Side-chain replacements in an antibody Fv designed against a HicA family toxin

Target, a bacterial HicA family toxin from a type II toxin-antitoxin system: MSKQVLAALLRIGWSIERKAGGSHKVLSRPDWAKVVFAFHDGEEIGPKMLARIAKRTGLKPEDL

Starting Fv: VH: QVELVQSGAEVKKPGESLKISCKGSGYTSTNFWFGWVRQAPGKGLEWMGIIFLRSSHIRYSPSFQGQVTISADKSISTAYLQWSSLKASDTAMYYCARLNPVTNGKYKVYWGQGTLVTVSS VL: DIALTQPASVSGSPGQSITISCTGTSSDIGDYDGFSWYQQHPGKAPKLMIYEVSKRPSGVSNRFSGSKSGNTASLTISGLQAEDEADYYCSSGAGTEGTRVFGGGTKLTVL

Computed backbone of the complex, before any changes:
Amino acid sequence: MSKQVLAALLRIGWSIERKAGGSHKVLSRPDWAKVVFAFHDGEEIGPKMLARIAKRTGLKPEDL
Amino acid sequence: QVELVQSGAEVKKPGESLKISCKGSGYTSTNFWFGWVRQAPGKGLEWMGIIFLRSSHIRYSPSFQGQVTISADKSISTAYLQWSSLKASDTAMYYCARLNPVTNGKYKVYWGQGTLVTVSS
Amino acid sequence: DIALTQPASVSGSPGQSITISCTGTSSDIGDYDGFSWYQQHPGKAPKLMIYEVSKRPSGVSNRFSGSKSGNTASLTISGLQAEDEADYYCSSGAGTEGTRVFGGGTKLTVL
């Protein structure tokens, strides 16, 4: 689940700028605010958290 | 050095189609965005849309959705901006930009020289 | 959609400092570090001056600095020079749709 969300973010142009300890990744995209992606591989991302991610990243349902 | 070379100036009539190009050189990666920016005579800059070269993921600004087509050919590192039916209000300078990912605090934006499109009867 | 409002013009004398503001219409803008500033001289492509609110790309003079407070980003130019006379645009990818916007632009006149 989280692995699929991260892959979709990379497909829509987010990049891993650096890793910030543990499972934390700092994602960046030109002229967007950075986003911390702090989910282990295989972790499920619930609807509320997915909505927060979408709001901060521009991820849409069709990108998954 | 990264260079963006845009196709030459165009003089067109309303109703004609047009496809302009922006060819990048000096790199091998596809992990970046091309963006198109319009500037009507005496007016400000407007983002039209962006395309991520690797995946061809495209996002249009709302006022340009359905008005133009953005595309790319990653085998020749070229982005395109296309109209099926030009209007006089499409008269503008069109810039392409390459937006690289921010990595280790580095960020660069590269610009083409601009393509002037004039649409008049 | 995010709208960015800039003053139409500002002016200053050589050697002075001036500030150009860029105010968002959405409270979401206050949380973003994705603000950029572009300089454009007549007939030329824009040039990136500031990114991520306050960072300068290589080759940009330290006379240019950026900051933000609340929903307003600011570009400050110290030691004003004639060559700084240009149009200045803020830009942001902030927003829910992953779209990008420019502010309306500010014409800087050096008197």

The site centred on a target loop made up of R29, P30, D31, W32, A33 and K34. In the starting design, the heavy chain surrounded target P30 and also covered the target stretch from L10 to G13. The light chain met target D31 and the rest of the loop, and reached out to target K55 and K60.

Residues are numbered sequentially along each chain, not by an antibody scheme. All structures, and every rise or fall in binding, were predicted by computation and never checked by measurement. Each variant was compared with the working design, meaning the best one up to that point.

1. Light-chain G98A, in CDR-L3, left computed binding about where it was. The glycine had only grazed target R29 and W32, and the alanine kept no consistent contact with the target. The added methyl group apparently found nothing to rest against, and the starting Fv remained the working design.

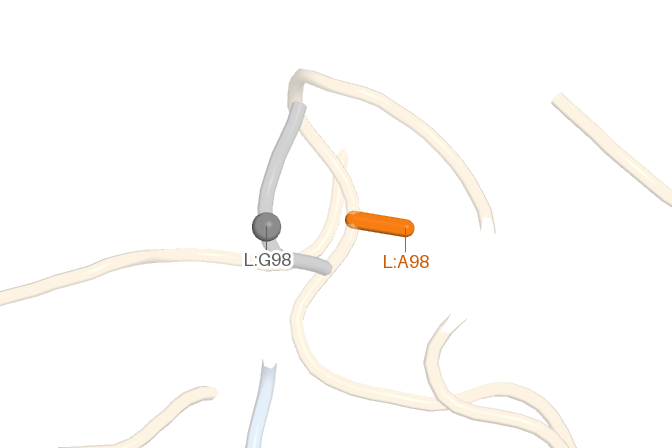
Light-chain G98A is shown with the old binder laid onto the new pose, the old residue gray and the new one orange; target residues, blue in the close-ups, are too distant to appear here. The close-ups each come from a single predicted structure, whose polar contacts are dashed; a bond that most other predictions lack is treated as absent in the text.

2. With heavy-chain S55D, in CDR-H2, computed binding went down. The serine had hydrogen-bonded to the backbone of target R11, but the variant could not be placed reliably, so its contacts were unknown. A hydroxyl can donate a hydrogen bond to a backbone carbonyl while a charged aspartate cannot, which may have been the problem. Serine stayed.

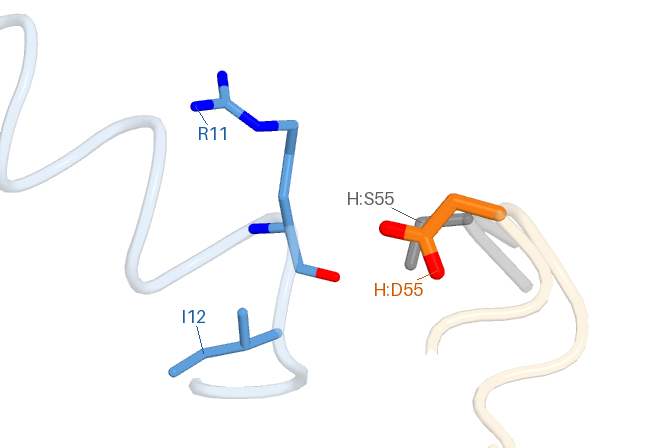
Heavy-chain S55D is shown beside target R11 and I12, with the variant laid onto the earlier design's pose.

3. Light-chain G98N made no real difference to computed binding. Like alanine, asparagine lost the glycine's faint contact with target R29 and W32 and formed nothing lasting in its place. Neither a methyl nor a polar amide seemed to have a partner at this CDR-L3 position, so glycine was retained.

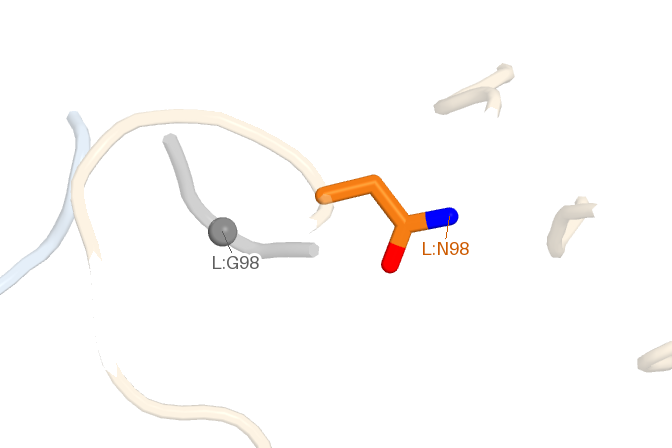
Light-chain G98N is shown with the old binder laid onto the new pose and no target residue near enough to draw.

4. Heavy-chain W33F, in CDR-H1, raised computed binding. The tryptophan had lain against target I12, G13, R29 and P30, and phenylalanine kept all of these except I12. The smaller ring probably fitted more comfortably between the target's G13 and P30 loops while still offering the proline a flat, nonpolar face. This variant became the working design.

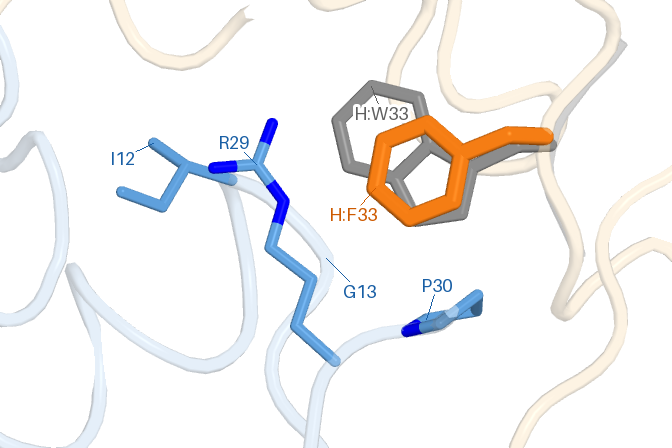
Heavy-chain W33F is shown with target I12, G13, R29 and P30.

5. Heavy-chain F52L and light-chain G34P were made together, and computed binding fell. In CDR-H2, the phenylalanine of the working design had covered target R11, I12 and G13, whereas leucine reached only I12 and G13. In CDR-L1, proline pressed against target D31, W32 and A33, which glycine had merely brushed. Lost aromatic surface could have been responsible, as could proline's rigid backbone and lack of an amide hydrogen. Neither replacement was tried alone, and both were dropped.

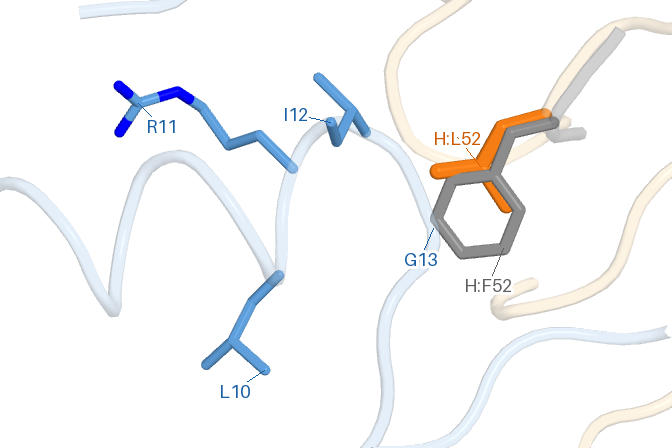
Heavy-chain F52L is shown with target L10, R11, I12 and G13.

6. After heavy-chain N100S, in CDR-H3, computed binding was essentially unchanged. Asparagine and serine both sat at the very edge of contact with target P30. Exchanging one small polar group for another seemed to matter little there, and the working design kept asparagine.

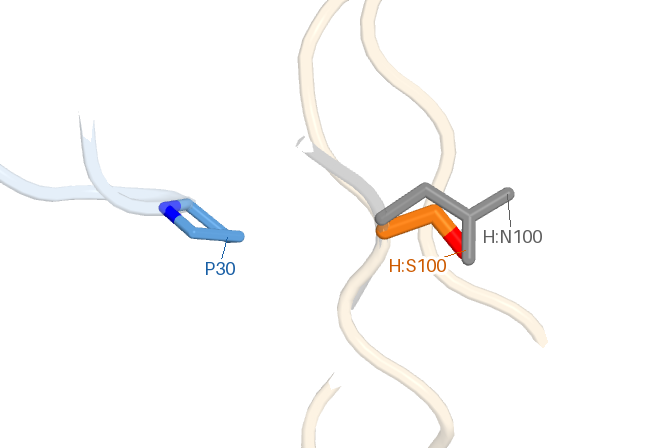
Heavy-chain N100S is shown near target P30.

7. Heavy-chain F33R sent computed binding sharply down. The phenylalanine had nestled against target G13, R29 and P30, while the arginine variant gave no trustworthy pose to inspect. A likely explanation was that a flexible, positively charged side chain substituted poorly for an aromatic ring, particularly next to the target's own positive R29. Phenylalanine was kept.

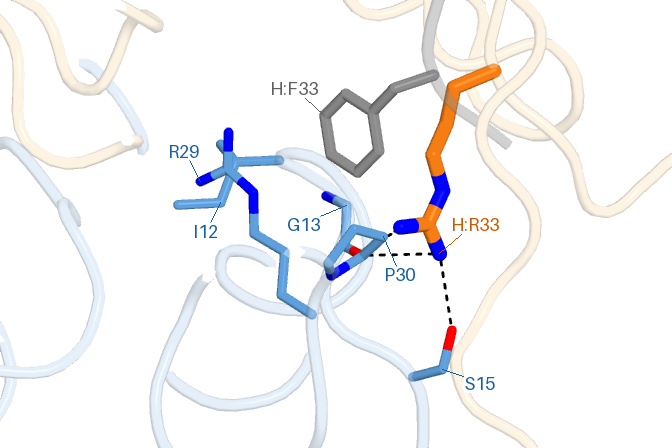
Heavy-chain F33R is shown with target I12, G13, S15, R29 and P30.

8. With heavy-chain Y107T, in CDR-H3, computed binding held level. Tyrosine had rested on target P30 and D31, and the much smaller threonine reached the same residues. This suggested that the contact did not require a full aromatic ring. With nothing gained, tyrosine stayed.

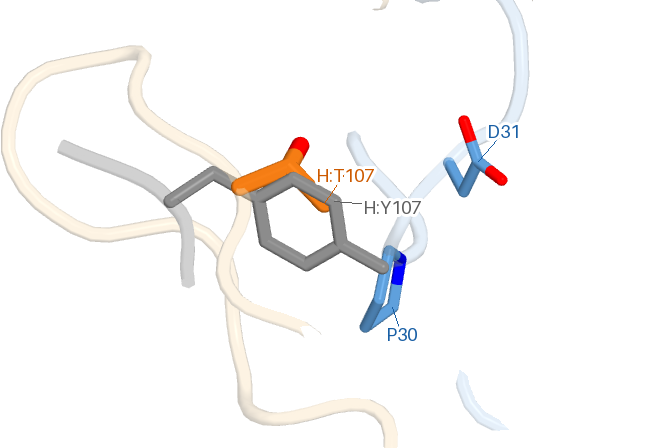
Heavy-chain Y107T is shown with target P30 and D31.

9. Light-chain A94V, in CDR-L3, moved computed binding up. Alanine had made no persistent contact, and valine only skimmed target W32, which hardly explained the result by itself. Elsewhere, light-chain Y32 gained a hydrogen bond to the backbone of target K55, so the branched side chain may have acted indirectly by settling the neighbouring light-chain loops. Valine joined heavy-chain F33 in the working design.

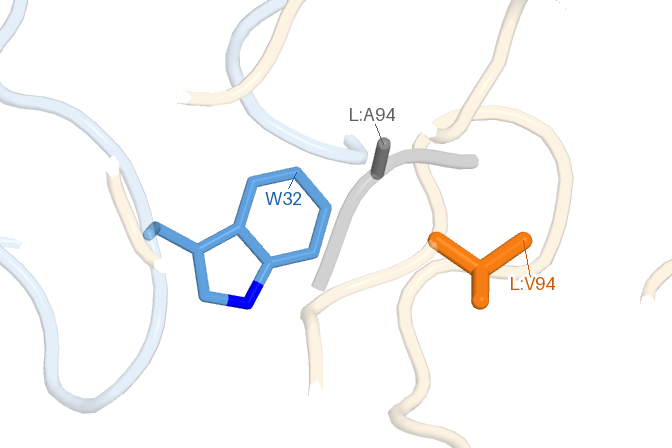
Light-chain A94V is shown near target W32.

10. Heavy-chain F33W restored the starting residue at that position, and computed binding dropped. Tryptophan again touched target I12 as well as G13, R29 and P30. However, heavy-chain R54 lost its hydrogen bond to the backbone of target L10, and light-chain Y32 lost its bond to the backbone of target K55. The bulkier ring may have shifted how the whole Fv sat, gaining a local contact at the expense of others. The result agreed with variant 4, and phenylalanine remained.

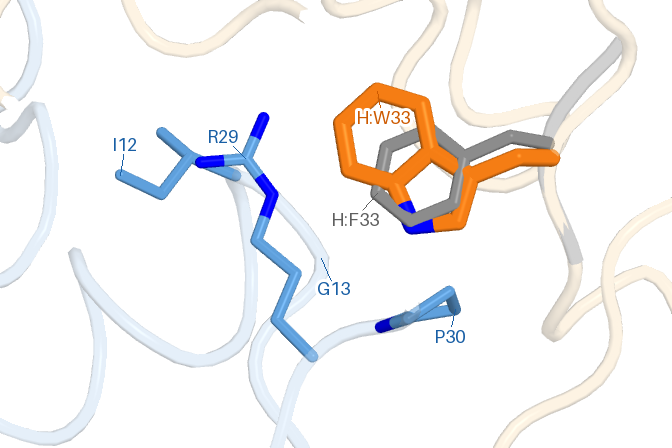
Heavy-chain F33W is shown with target I12, G13, R29 and P30.

11. Light-chain D33G and light-chain R100Y came as a pair, and computed binding rose. In CDR-L3, tyrosine gave up the arginine's salt bridge to target D31 but preserved the hydrogen bond to the backbone of target P30. Its ring also lay across target P30, D31 and W32, where arginine had leaned on D31 alone. In CDR-L1, the aspartate had just reached target A33, and glycine lightly touched target D31, W32 and A33.

Nearby, backbone-to-backbone hydrogen bonds formed from light-chain Y32 to target A33 and from light-chain G34 to target D31, and the backbone of light-chain T96 bonded to target K60. Heavy-chain F52 lost contact with target R11, and light-chain Y32 lost its hydrogen bond to target K55. Glycine may have let CDR-L1 align with the target backbone while tyrosine broadened the packing, but their contributions could not be separated. Both were carried forward.

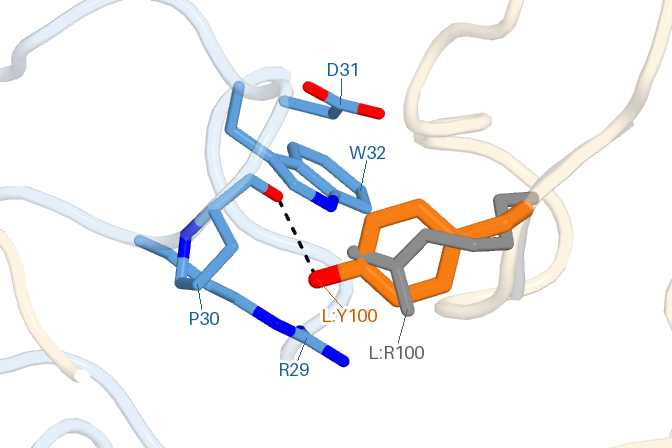
Light-chain R100Y is shown with target R29, P30, D31 and W32.

12. Light-chain T96S, in CDR-L3, had no appreciable effect on computed binding. Both residues hydrogen-bonded to target K60 through their own backbone, so threonine's extra methyl group was presumably incidental. The working design kept threonine.

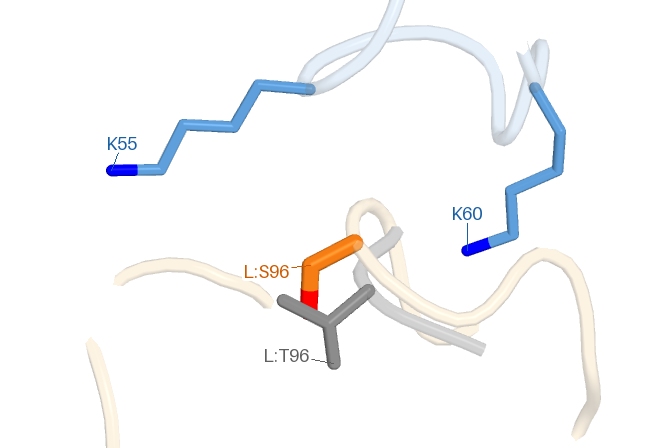
Light-chain T96S is shown with target K55 and K60.

13. Light-chain S36N, in CDR-L1, lowered computed binding. Serine had hydrogen-bonded to target D31, and asparagine did the same while pressing more closely against it. Heavy-chain F52 also regained contact with target R11. These contacts did not account for the decline, although the larger amide may have crowded an already well-surrounded aspartate. Serine was retained.

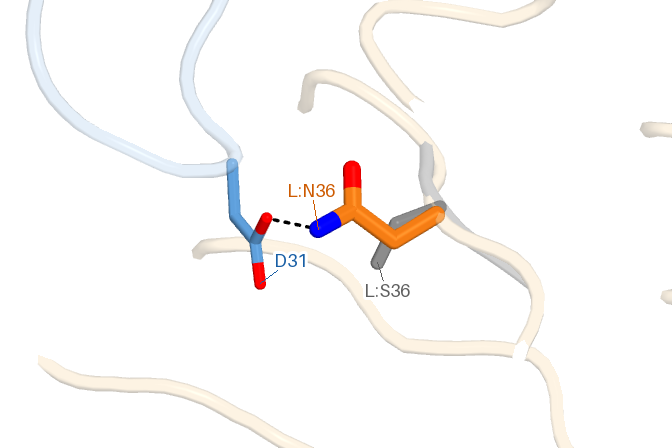
Light-chain S36N is shown with target D31.

14. With heavy-chain L99K, in CDR-H3, computed binding went down. Lysine kept the leucine's contact with target P30 and even added a salt bridge to target D31. Taking a charged group out of water is costly, and beside the nonpolar proline ring that cost plausibly exceeded what the ion pair returned. Leucine stayed.

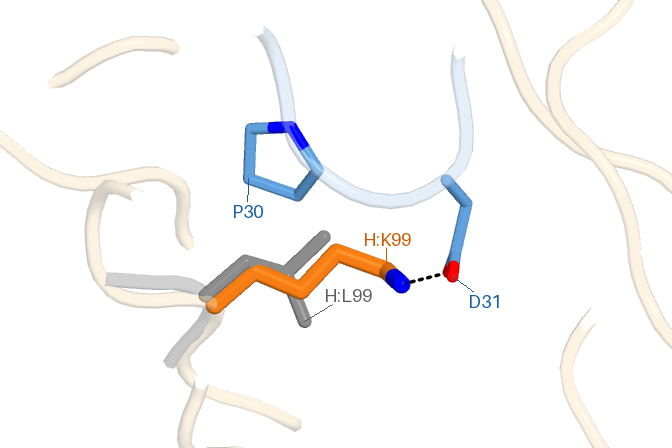
Heavy-chain L99K is shown with target P30 and D31.

15. Light-chain S92H, in CDR-L3, left computed binding much the same. Serine had made glancing contact with target D31, and histidine did so with target D31 and A33. Light-chain S91 gained a hydrogen bond to target D31, but light-chain Y32 lost both its backbone bond to target A33 and its packing against target K55 and R56. The gains and losses may have cancelled, and the replacement was not adopted.

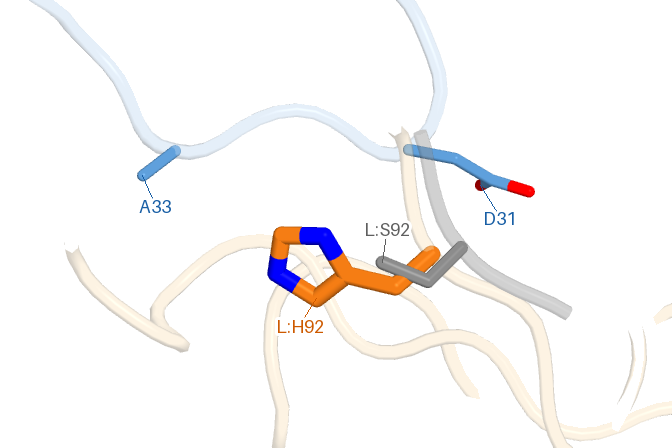
Light-chain S92H is shown with target D31 and A33.

The best design overall was variant 11, which carried heavy-chain W33F together with light-chain D33G, A94V and R100Y. Its computed binding was far above that of the starting Fv, and its interface was predicted with moderate confidence.

Final Fv: VH: QVELVQSGAEVKKPGESLKISCKGSGYTSTNFFFGWVRQAPGKGLEWMGIIFLRSSHIRYSPSFQGQVTISADKSISTAYLQWSSLKASDTAMYYCARLNPVTNGKYKVYWGQGTLVTVSS VL: DIALTQPASVSGSPGQSITISCTGTSSDIGDYGGFSWYQQHPGKAPKLMIYEVSKRPSGVSNRFSGSKSGNTASLTISGLQAEDEADYYCSSGVGTEGTYVFGGGTKLTVL

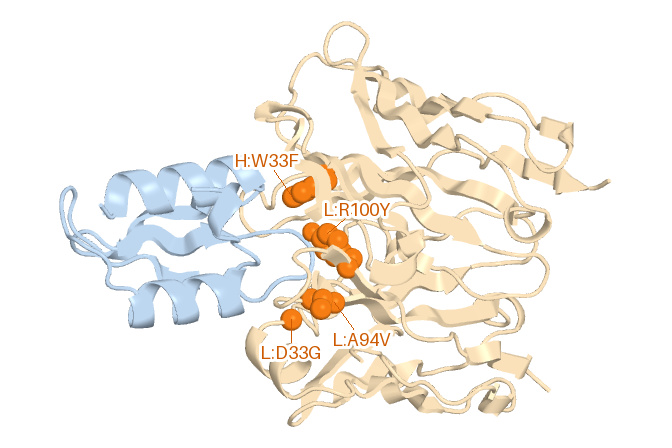
The whole final complex is shown with the target pale blue, the binder pale orange and the side chains that differ from the start as orange spheres.

Taken together, the predictions favored a binder that enclosed target P30 with uncharged, largely nonpolar side chains. At heavy-chain position 33, phenylalanine was preferred to tryptophan and greatly preferred to arginine. Leucine did better than lysine at heavy-chain position 99, while either tyrosine or threonine served at heavy-chain position 107. Alongside, heavy-chain F52 and H57 covered target G13 and I12, and heavy-chain R54 and S55 hydrogen-bonded to the backbone of target L10 and R11.

Around target D31 to A33, the predictions favored a small hydroxyl at light-chain S36, and the final model showed backbone pairing through light-chain Y32, G34 and G93. Light-chain V94 helped, as did the combination of light-chain G33 and Y100. Salt bridges lay toward the rim, linking heavy-chain R59 to target E62 and D63, light-chain D28 to target K55, and light-chain E52 to target K34. Heavy-chain position 100 and light-chain positions 92, 96 and 98 tolerated the replacements tried without benefiting from them.

The changes to avoid, by these predictions, were a positive charge at heavy-chain position 33 or 99, aspartate at heavy-chain position 55, extra bulk at heavy-chain position 33 or light-chain position 36, and heavy-chain F52L paired with light-chain G34P. A comfortable fit around the target's P30 and D31 appeared to matter more than an added contact or salt bridge.